Our target is DNA topoisomerase IV from Flavobacteriia, possibly just one domain of it. The site is a stretch of strands and loops with a little helix at one edge, and facing it was a helical minibinder of 91 residues.

Target sequence: MKNIILLSLLLLALFSCKNNEPDPDRFKSGTFEIPAGKGYEKTIIIRKDSLQIEKYEDRIDTLSISWKNNFNYTLKMLHPKTAIDEDPIHIKITSIKDNSYEFEAVIGNSNYVQKGEITKKSN

Starting binder: SKELAEETVSKLKELAQQISPTLWPIQKLIVYAMQDMEQIAAGDEENAEELINHAQEFLKQAKEEAKGSPHAKEIVEKAQELIQKVKENFL

Predicted starting complex, target first:
């Protein structure tokens, strides 16, 4: 029965190699950070379920987050106060690293594109 | 006048880029004021007064949203000055 044991060990080794790939869903939940820039402070972002909480200094905003696929999501103010607050922000992920990604944000019906980078800090 | 609106679009874009990408409510309002100026620059001078007043309303809201953020307030005030110059050209 040595051949069955050797085959089983080989199969286990193959599964171990595949388990080293980054989780494709790793950006859909957890704690993230947009680093401080020239003239502005860092932002802390918490993603859980279908919510994104953004903390910037003393300001806290709560948004809904909706993933179209692994590279495209939409943000909306959870409790809009004005018609303008109802306009969504469409995010396209343009570059992915192990714990971070670069993005382009389109604001509502505009042609304006905001670029940025976000880093995952914890699950 | 079309040239002034075109120049103002460029300057508003620069101001929007100086705000933190996560201050969506403020950045959105500056971008919408910029869109009003783009429409004037594209030749909609017939509606220029209405577009200027609309942009001023966006920036009034942006200034309210910028309370507690001196950097964002300064940027919004600069945007308001640009729109005021356009308004004075269309008297």
């Amino acid at each position: 029965m040595k051949n069955i044991i050797l085959l089983s060990l080989l199969l286990l080794a193959l599964f171990s190699c595949k388990n080293n790939e980054p989780d494709p869903d790793r950006f859909k939940s957890g704690t993230f950070e947009i680093p401080a820039g020239k003239g502005y402070e860092k932002t802390i972002i918490i993603r859980k379920d279908s919510l994104q909480i953004e903390k910037y200094e003393d300001r806290i905003d709560t948004l809904s987050i909706s993933w179209k696929n692994n590279f495209n999501y939409t943000l909306k103010m959870l409790h809009p106060k004005t018609a303008i607050d109802e306009d969504p922000i469409h995010i396209k992920i343009t570059s992915i690293k192990d714990n971070s990604y670069e993005f382009e944000a389109v604001i509502g019906n505009s042609n304006y594109v905001q670029k940025g980078e976000i880093t995952k800090k914890s699950n | 006048s079309k040239e002034l609106a075109e120049e103002t679009v460029s300057k508003l874009k620069e101001l929007a880029q100086q705000i933190s990408p996560t201050l969506w409510p403020i950045q959105k309002l500056i971008v919408y004021a910029m869109q009003d100026m783009e429409q004037i620059a594209a030749g909609d001078e017939e509606n220029a007064e209405e577009l200027i007043n609309h942009a001023q309303e966006f920036l009034k809201q942006a200034k309210e949203e910028a309370k507690g953020s001196p950097h964002a307030k300064e940027i919004v005030e600069k945007a308001q000055e640009l729109i005021q110059k356009v308004k004075e050209n269309f008297l």

None of these binders was made or tested, so every structure and binding effect is a prediction. I'll compare each variant with the best design up to that point, which I'll call the template.

## Variant 1: T22S

We begin in a binder loop, where Thr22 touched the target's Ile34 and hydrogen-bonded to its Thr43. With T22S, the binder was predicted to outperform the start by far, and it became the template. Serine kept the Thr43 bond and left Ile34, while the binder's Gln17 gained hydrogen bonds to the target's Tyr112 and Lys115. Losing a methyl group may have let this region settle differently.

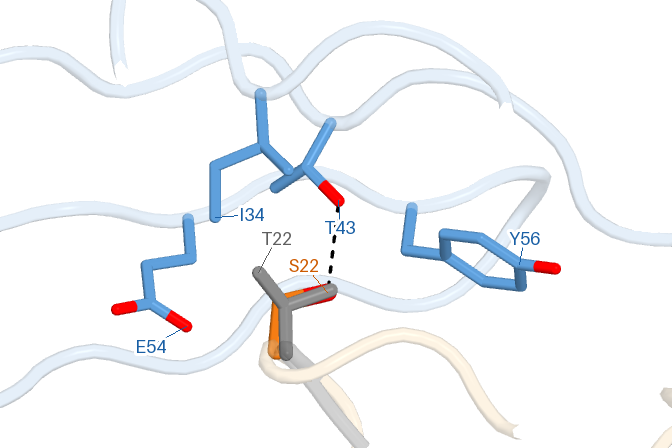
T22S, with the old side chain in gray, the new in orange, and target residues Ile34, Thr43, Glu54 and Tyr56 in blue. In every panel, a dashed line is a polar contact in that particular model; the text follows the consensus of the predictions, so the two can differ.

## Variant 2: K13L, K28H, Y32A, E38I

Four swaps came together here. On the target, the binder's Lys13 had touched Tyr112, Lys28 had bonded to the backbone of Asp85 and Asp87, Tyr32 had met Ile84 and Asp87, and Glu38 had grazed Asn111. The binder bearing all four fell far below the template in predicted binding. Leu13 still met Tyr112 and His28 bonded to Asp87, but the backbone bonds vanished, and Ala32 and Ile38 found no lasting partner. I suspect positions 28 and 32, though the blame cannot be divided.

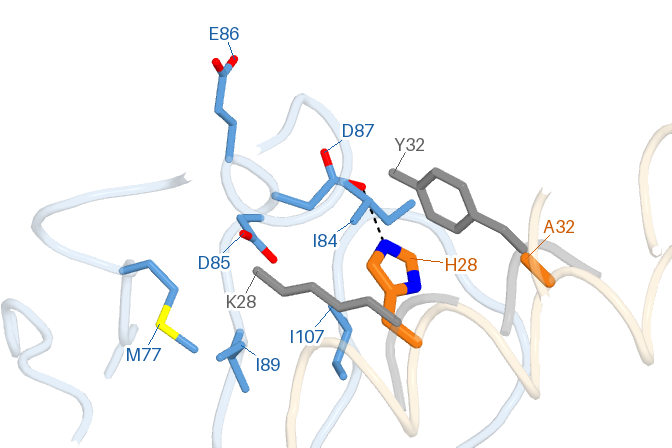
K28H and Y32A near the target's Ile84, Asp85, Asp87 and Ile107.

## Variant 3: S69Y

Ser69, in another binder loop, had hydrogen-bonded to the target's Glu57. In the modelled complex, S69Y bound about as favorably as the template, which stayed. The ring lay against the target's Tyr56 and Glu57, perhaps repaying the lost bond with surface contact.

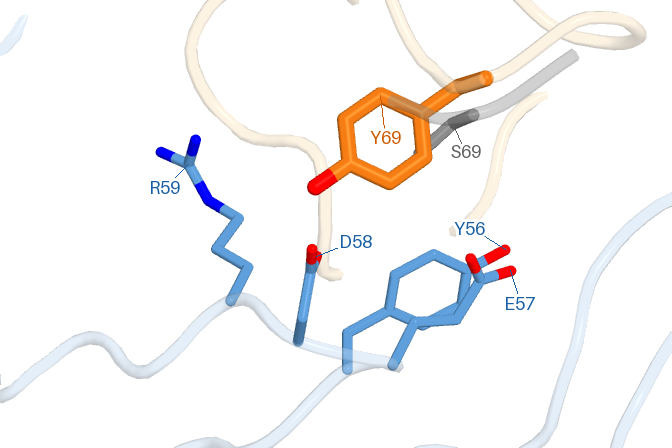
S69Y beside the target's Tyr56 and Glu57.

## Variant 4: Q27Y

On the binder's second helix, Gln27 had hydrogen-bonded to the target's Gln114. The Q27Y variant's predicted grip was far looser. Tyrosine actually touched more of the target, reaching Ile107, Tyr112 and the Gln114 backbone, but the binder's Gln17 lost bonds. The bulky ring probably made room for itself at its neighbors' expense.

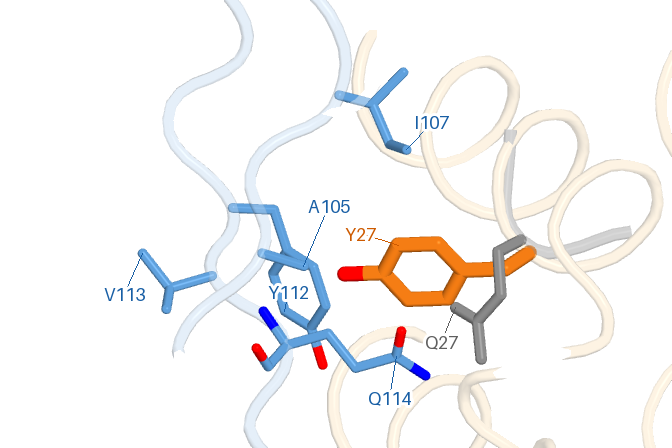
Q27Y among the target's Ile107, Tyr112 and Gln114.

## Variant 5: L4V, L23D, M34I, H71Y

The binder's Leu4 had no regular partner, while Leu23 touched the target's Tyr56 and Arg59, Met34 its Tyr112, and His71 its Gly39. Assessed together, these swaps left predicted binding about level, and none was kept. Asp23 formed a salt bridge with Arg59 and Tyr71 added the target's Lys38, but Ile34 left Tyr112 and the binder's Glu65 lost its own bridge to Arg59. Gains and losses may have cancelled.

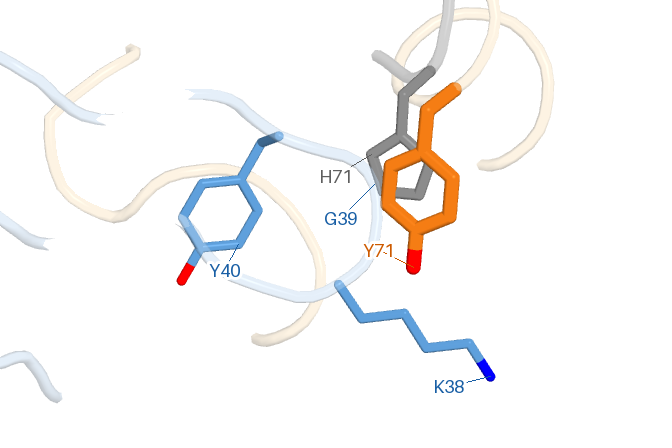
H71Y beside the target's Lys38, Gly39 and Tyr40.

## Variant 6: W24K

Trp24, opening the binder's second helix, had hydrogen-bonded to the target's Glu54 and rested on its Ile89 and Ala105. The binder bearing W24K was predicted to underperform the template badly. Lysine made a salt bridge with Glu54 and touched the target's Leu63 and Ile89. Apparently a charge pair could not replace a broad ring on this largely nonpolar patch.

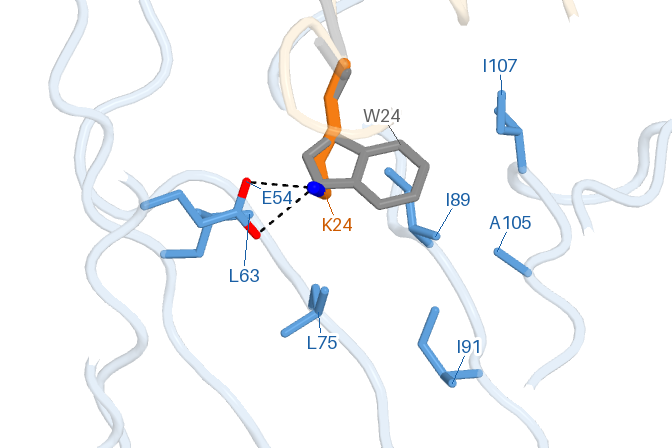
W24K with the target's Glu54, Leu63, Ile89 and Ala105.

## Variant 7: F58L

From the binder's third helix, Phe58 had leaned on the target's Ile84. F58L was computed to bind about as well as the template and was set aside. Leucine only brushed Ile84, which suggests that the ring's contact was worth little.

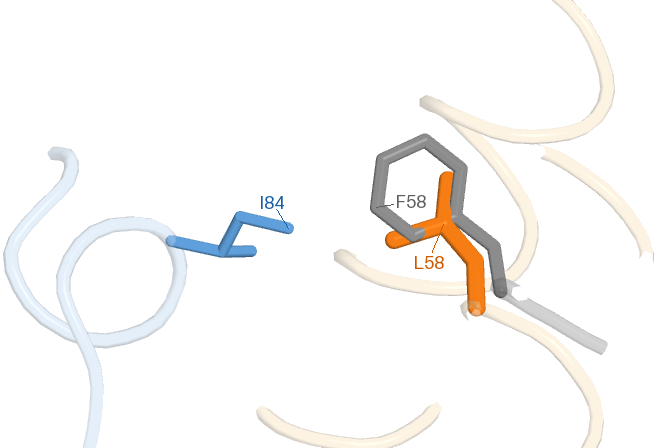
F58L next to the target's Ile84.

## Variant 8: Q17G

Gln17, on the binder's first helix, had bonded through its side chain to the target's Tyr112 and Lys115 backbone. With Q17G, the modelled grip was much looser. Only the bond from its own backbone to Tyr112 survived. The missing side chain may explain this, as may glycine's tendency to destabilize a helix.

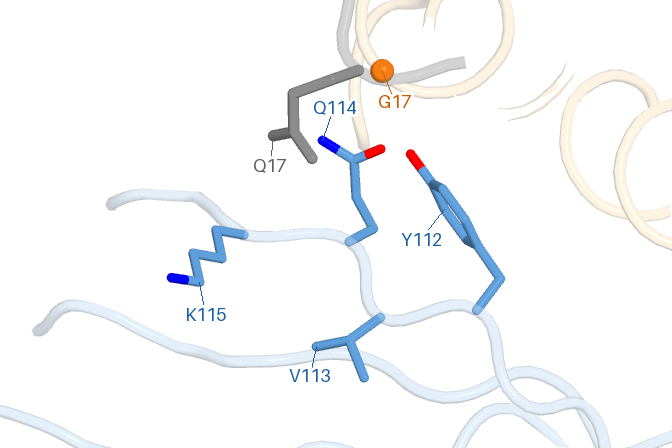
Q17G alongside the target's Tyr112 and Lys115.

## Variant 9: Y32H

Back on the second helix, the binder's Tyr32 had lain against the target's Ile84 and Asp87, hydrogen-bonding to the latter. On assessment, Y32H outperformed the template in predicted binding and took its place. Histidine kept the Ile84 contact and the bond without pressing on Asp87. A smaller polar ring might suit that acidic neighbor, though the contacts changed too little to say.

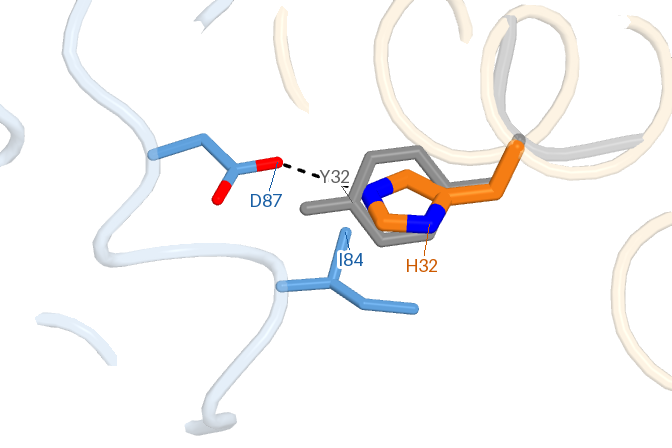
Y32H facing the target's Ile84 and Asp87.

## Variant 10: K13E

Next came a charge reversal at the binder's Lys13, which touched the target's Tyr112 from the first helix. The binder bearing K13E was predicted to perform like the template, so lysine stayed. Glutamate met the same ring, suggesting that charge mattered little here.

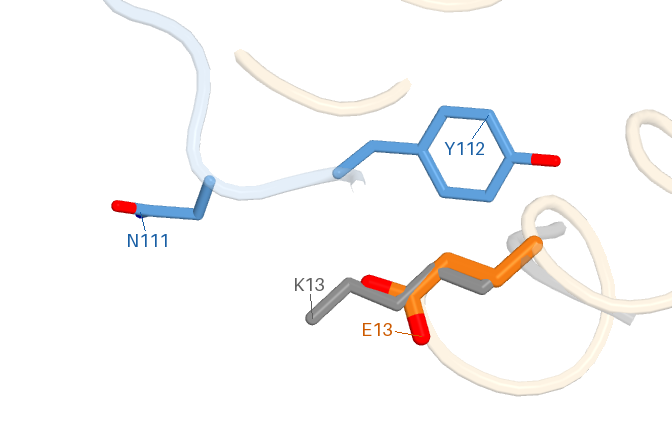
K13E near the target's Asn111 and Tyr112.

## Variant 11: M34Q

The binder's Met34 had covered the target's Tyr112 from the second helix. The M34Q variant was predicted to bind less favorably than the template. Glutamine left the ring and hydrogen-bonded to the target's Asn111. A polar bond that competes with water was probably poor payment for methionine's nonpolar contact.

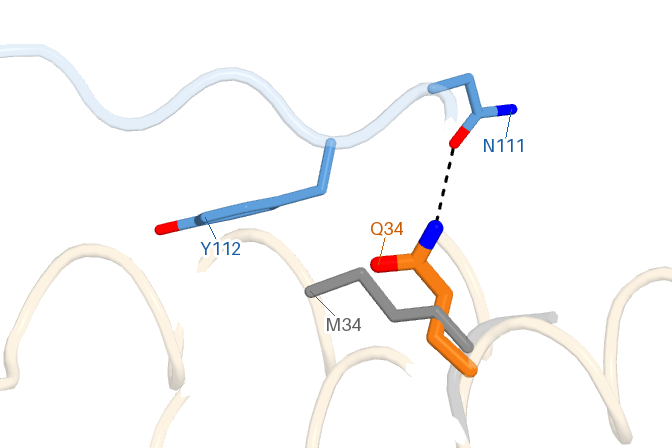
M34Q beside the target's Asn111 and Tyr112.

## Variant 12: W24I

We return to the binder's Trp24, which spanned the target's Glu54, Ile89 and Ala105, this time with a nonpolar replacement. The W24I variant's expected grip was far weaker than the template's. Isoleucine held on to Ile89 alone. Taken with the lysine result, this implies that the spot called for tryptophan's combination of size and hydrogen bonding.

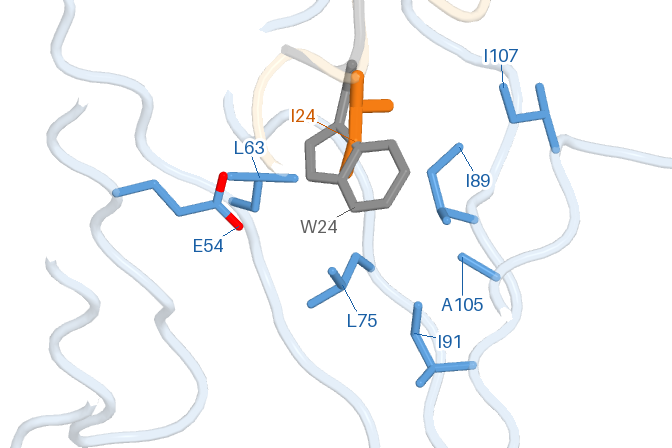
W24I with the target's Glu54, Ile89 and Ala105.

## Variant 13: K28Y

Lys28, on the binder's second helix, had stretched past the target's Ile84, Ile89 and Ile107 to bond with the backbone of Asp85 and Asp87. K28Y was predicted to underperform the template by a wide margin. Tyrosine lost those bonds and reached toward the target's Ser110 and Tyr112, and the whole binder shifted, breaking first-helix contacts with Tyr112. Lysine's slim stem and charged tip likely helped fix the binder's position.

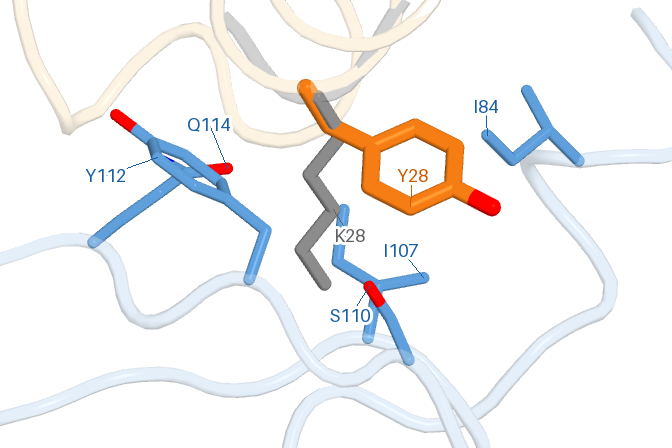
K28Y, with the old binder laid onto the new pose, near the target's Ile84, Ile107, Ser110 and Tyr112.

## Variant 14: L23D

Now L23D came alone, at a binder loop position where leucine touched the target's Tyr56. The binder bearing it roughly matched the template in predicted binding and was not adopted. Aspartate kept Tyr56 and paired with the target's Arg59, but the binder's Glu65 again lost that partner. One salt bridge seems simply to have replaced another.

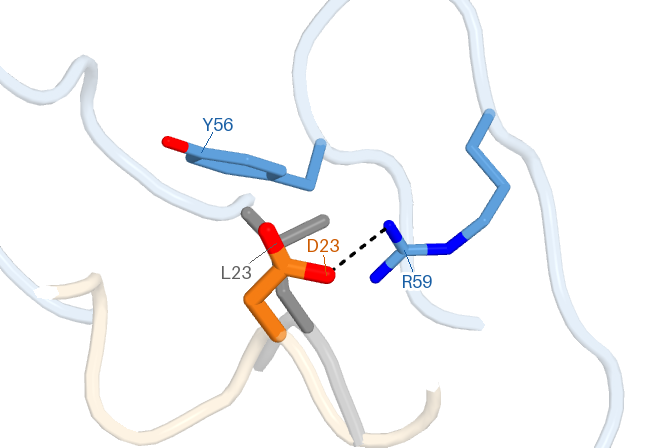
L23D by the target's Tyr56 and Arg59.

## Variant 15: K13I, S22T, F58L, S69Y

Before these swaps, the binder's Lys13 met the target's Tyr112, Ser22 its Thr43, Phe58 its Ile84, and Ser69 its Glu57. In the modelled complex, this variant bound more favorably and became the template. Ile13 stayed on Tyr112, Thr22 kept the Thr43 bond and added the target's Glu54, Leu58 skimmed Ile84, and Tyr69 lay on the target's Tyr56 and Glu57. Elsewhere, the binder's Trp24 gained the target's Met77 and Ile107, while Gln17 lost its hydrogen bonds.

Notice that F58L and S69Y had each been neutral, and that S22T undid an earlier gain. Either K13I helped or the swaps depended on their surroundings, and no variant separated those possibilities.

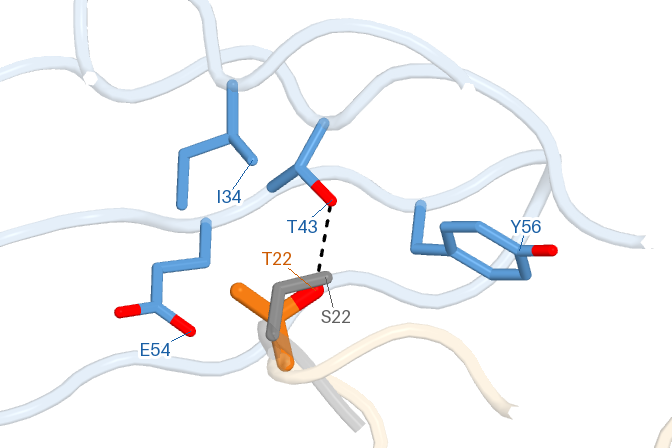
S22T among the target's Ile34, Thr43, Glu54 and Tyr56.

## Variant 16: I13E

The binder's new Ile13 had rested on the target's Tyr112. With I13E, the predicted grip was about the same, and the template stood. Glutamate touched Tyr112 too, and the binder's Gln17 regained contact with it. Position 13 again looked tolerant, which argues against crediting isoleucine alone for the previous gain.

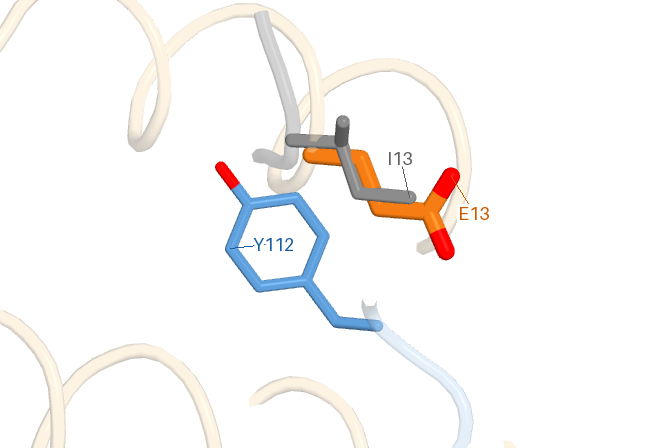
I13E against the target's Tyr112.

## The resulting design

The best design overall was variant 15, predicted to bind far better than the start. It carried K13I, Y32H, F58L and S69Y, with position 22 back at threonine, and its interface was modelled with confidence.

Final binder: SKELAEETVSKLIELAQQISPTLWPIQKLIVHAMQDMEQIAAGDEENAEELINHAQELLKQAKEEAKGYPHAKEIVEKAQELIQKVKENFL

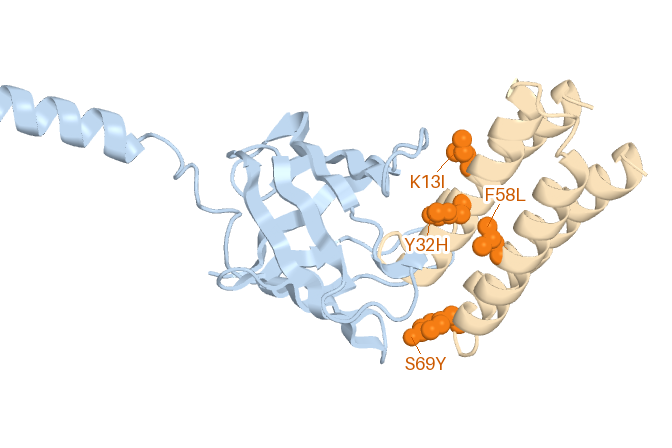
The whole final complex, with the target in pale blue, the binder in pale orange, and side chains that differ from the start as orange spheres.

So what did this target want? Above all, the predictions favored two anchors on the binder's second helix. Tryptophan at 24 covered nonpolar strand residues while bonding to the target's Glu54, and lysine at 28 reached past isoleucines to the backbone of the target's Asp85 and Asp87. Around those anchors, they preferred histidine to tyrosine at 32, facing Asp87, and methionine to glutamine at 34, against the target's Tyr112.

Binder positions 13, 23, 58 and 69 accepted different side chains, and either serine or threonine at 22 could bond to the target's Thr43, with the preference possibly depending on context. The predictions argued against replacing either anchor, putting glycine at 17, or placing a bulky ring at 27. They favored keeping the existing fit intact over adding a contact that cost another.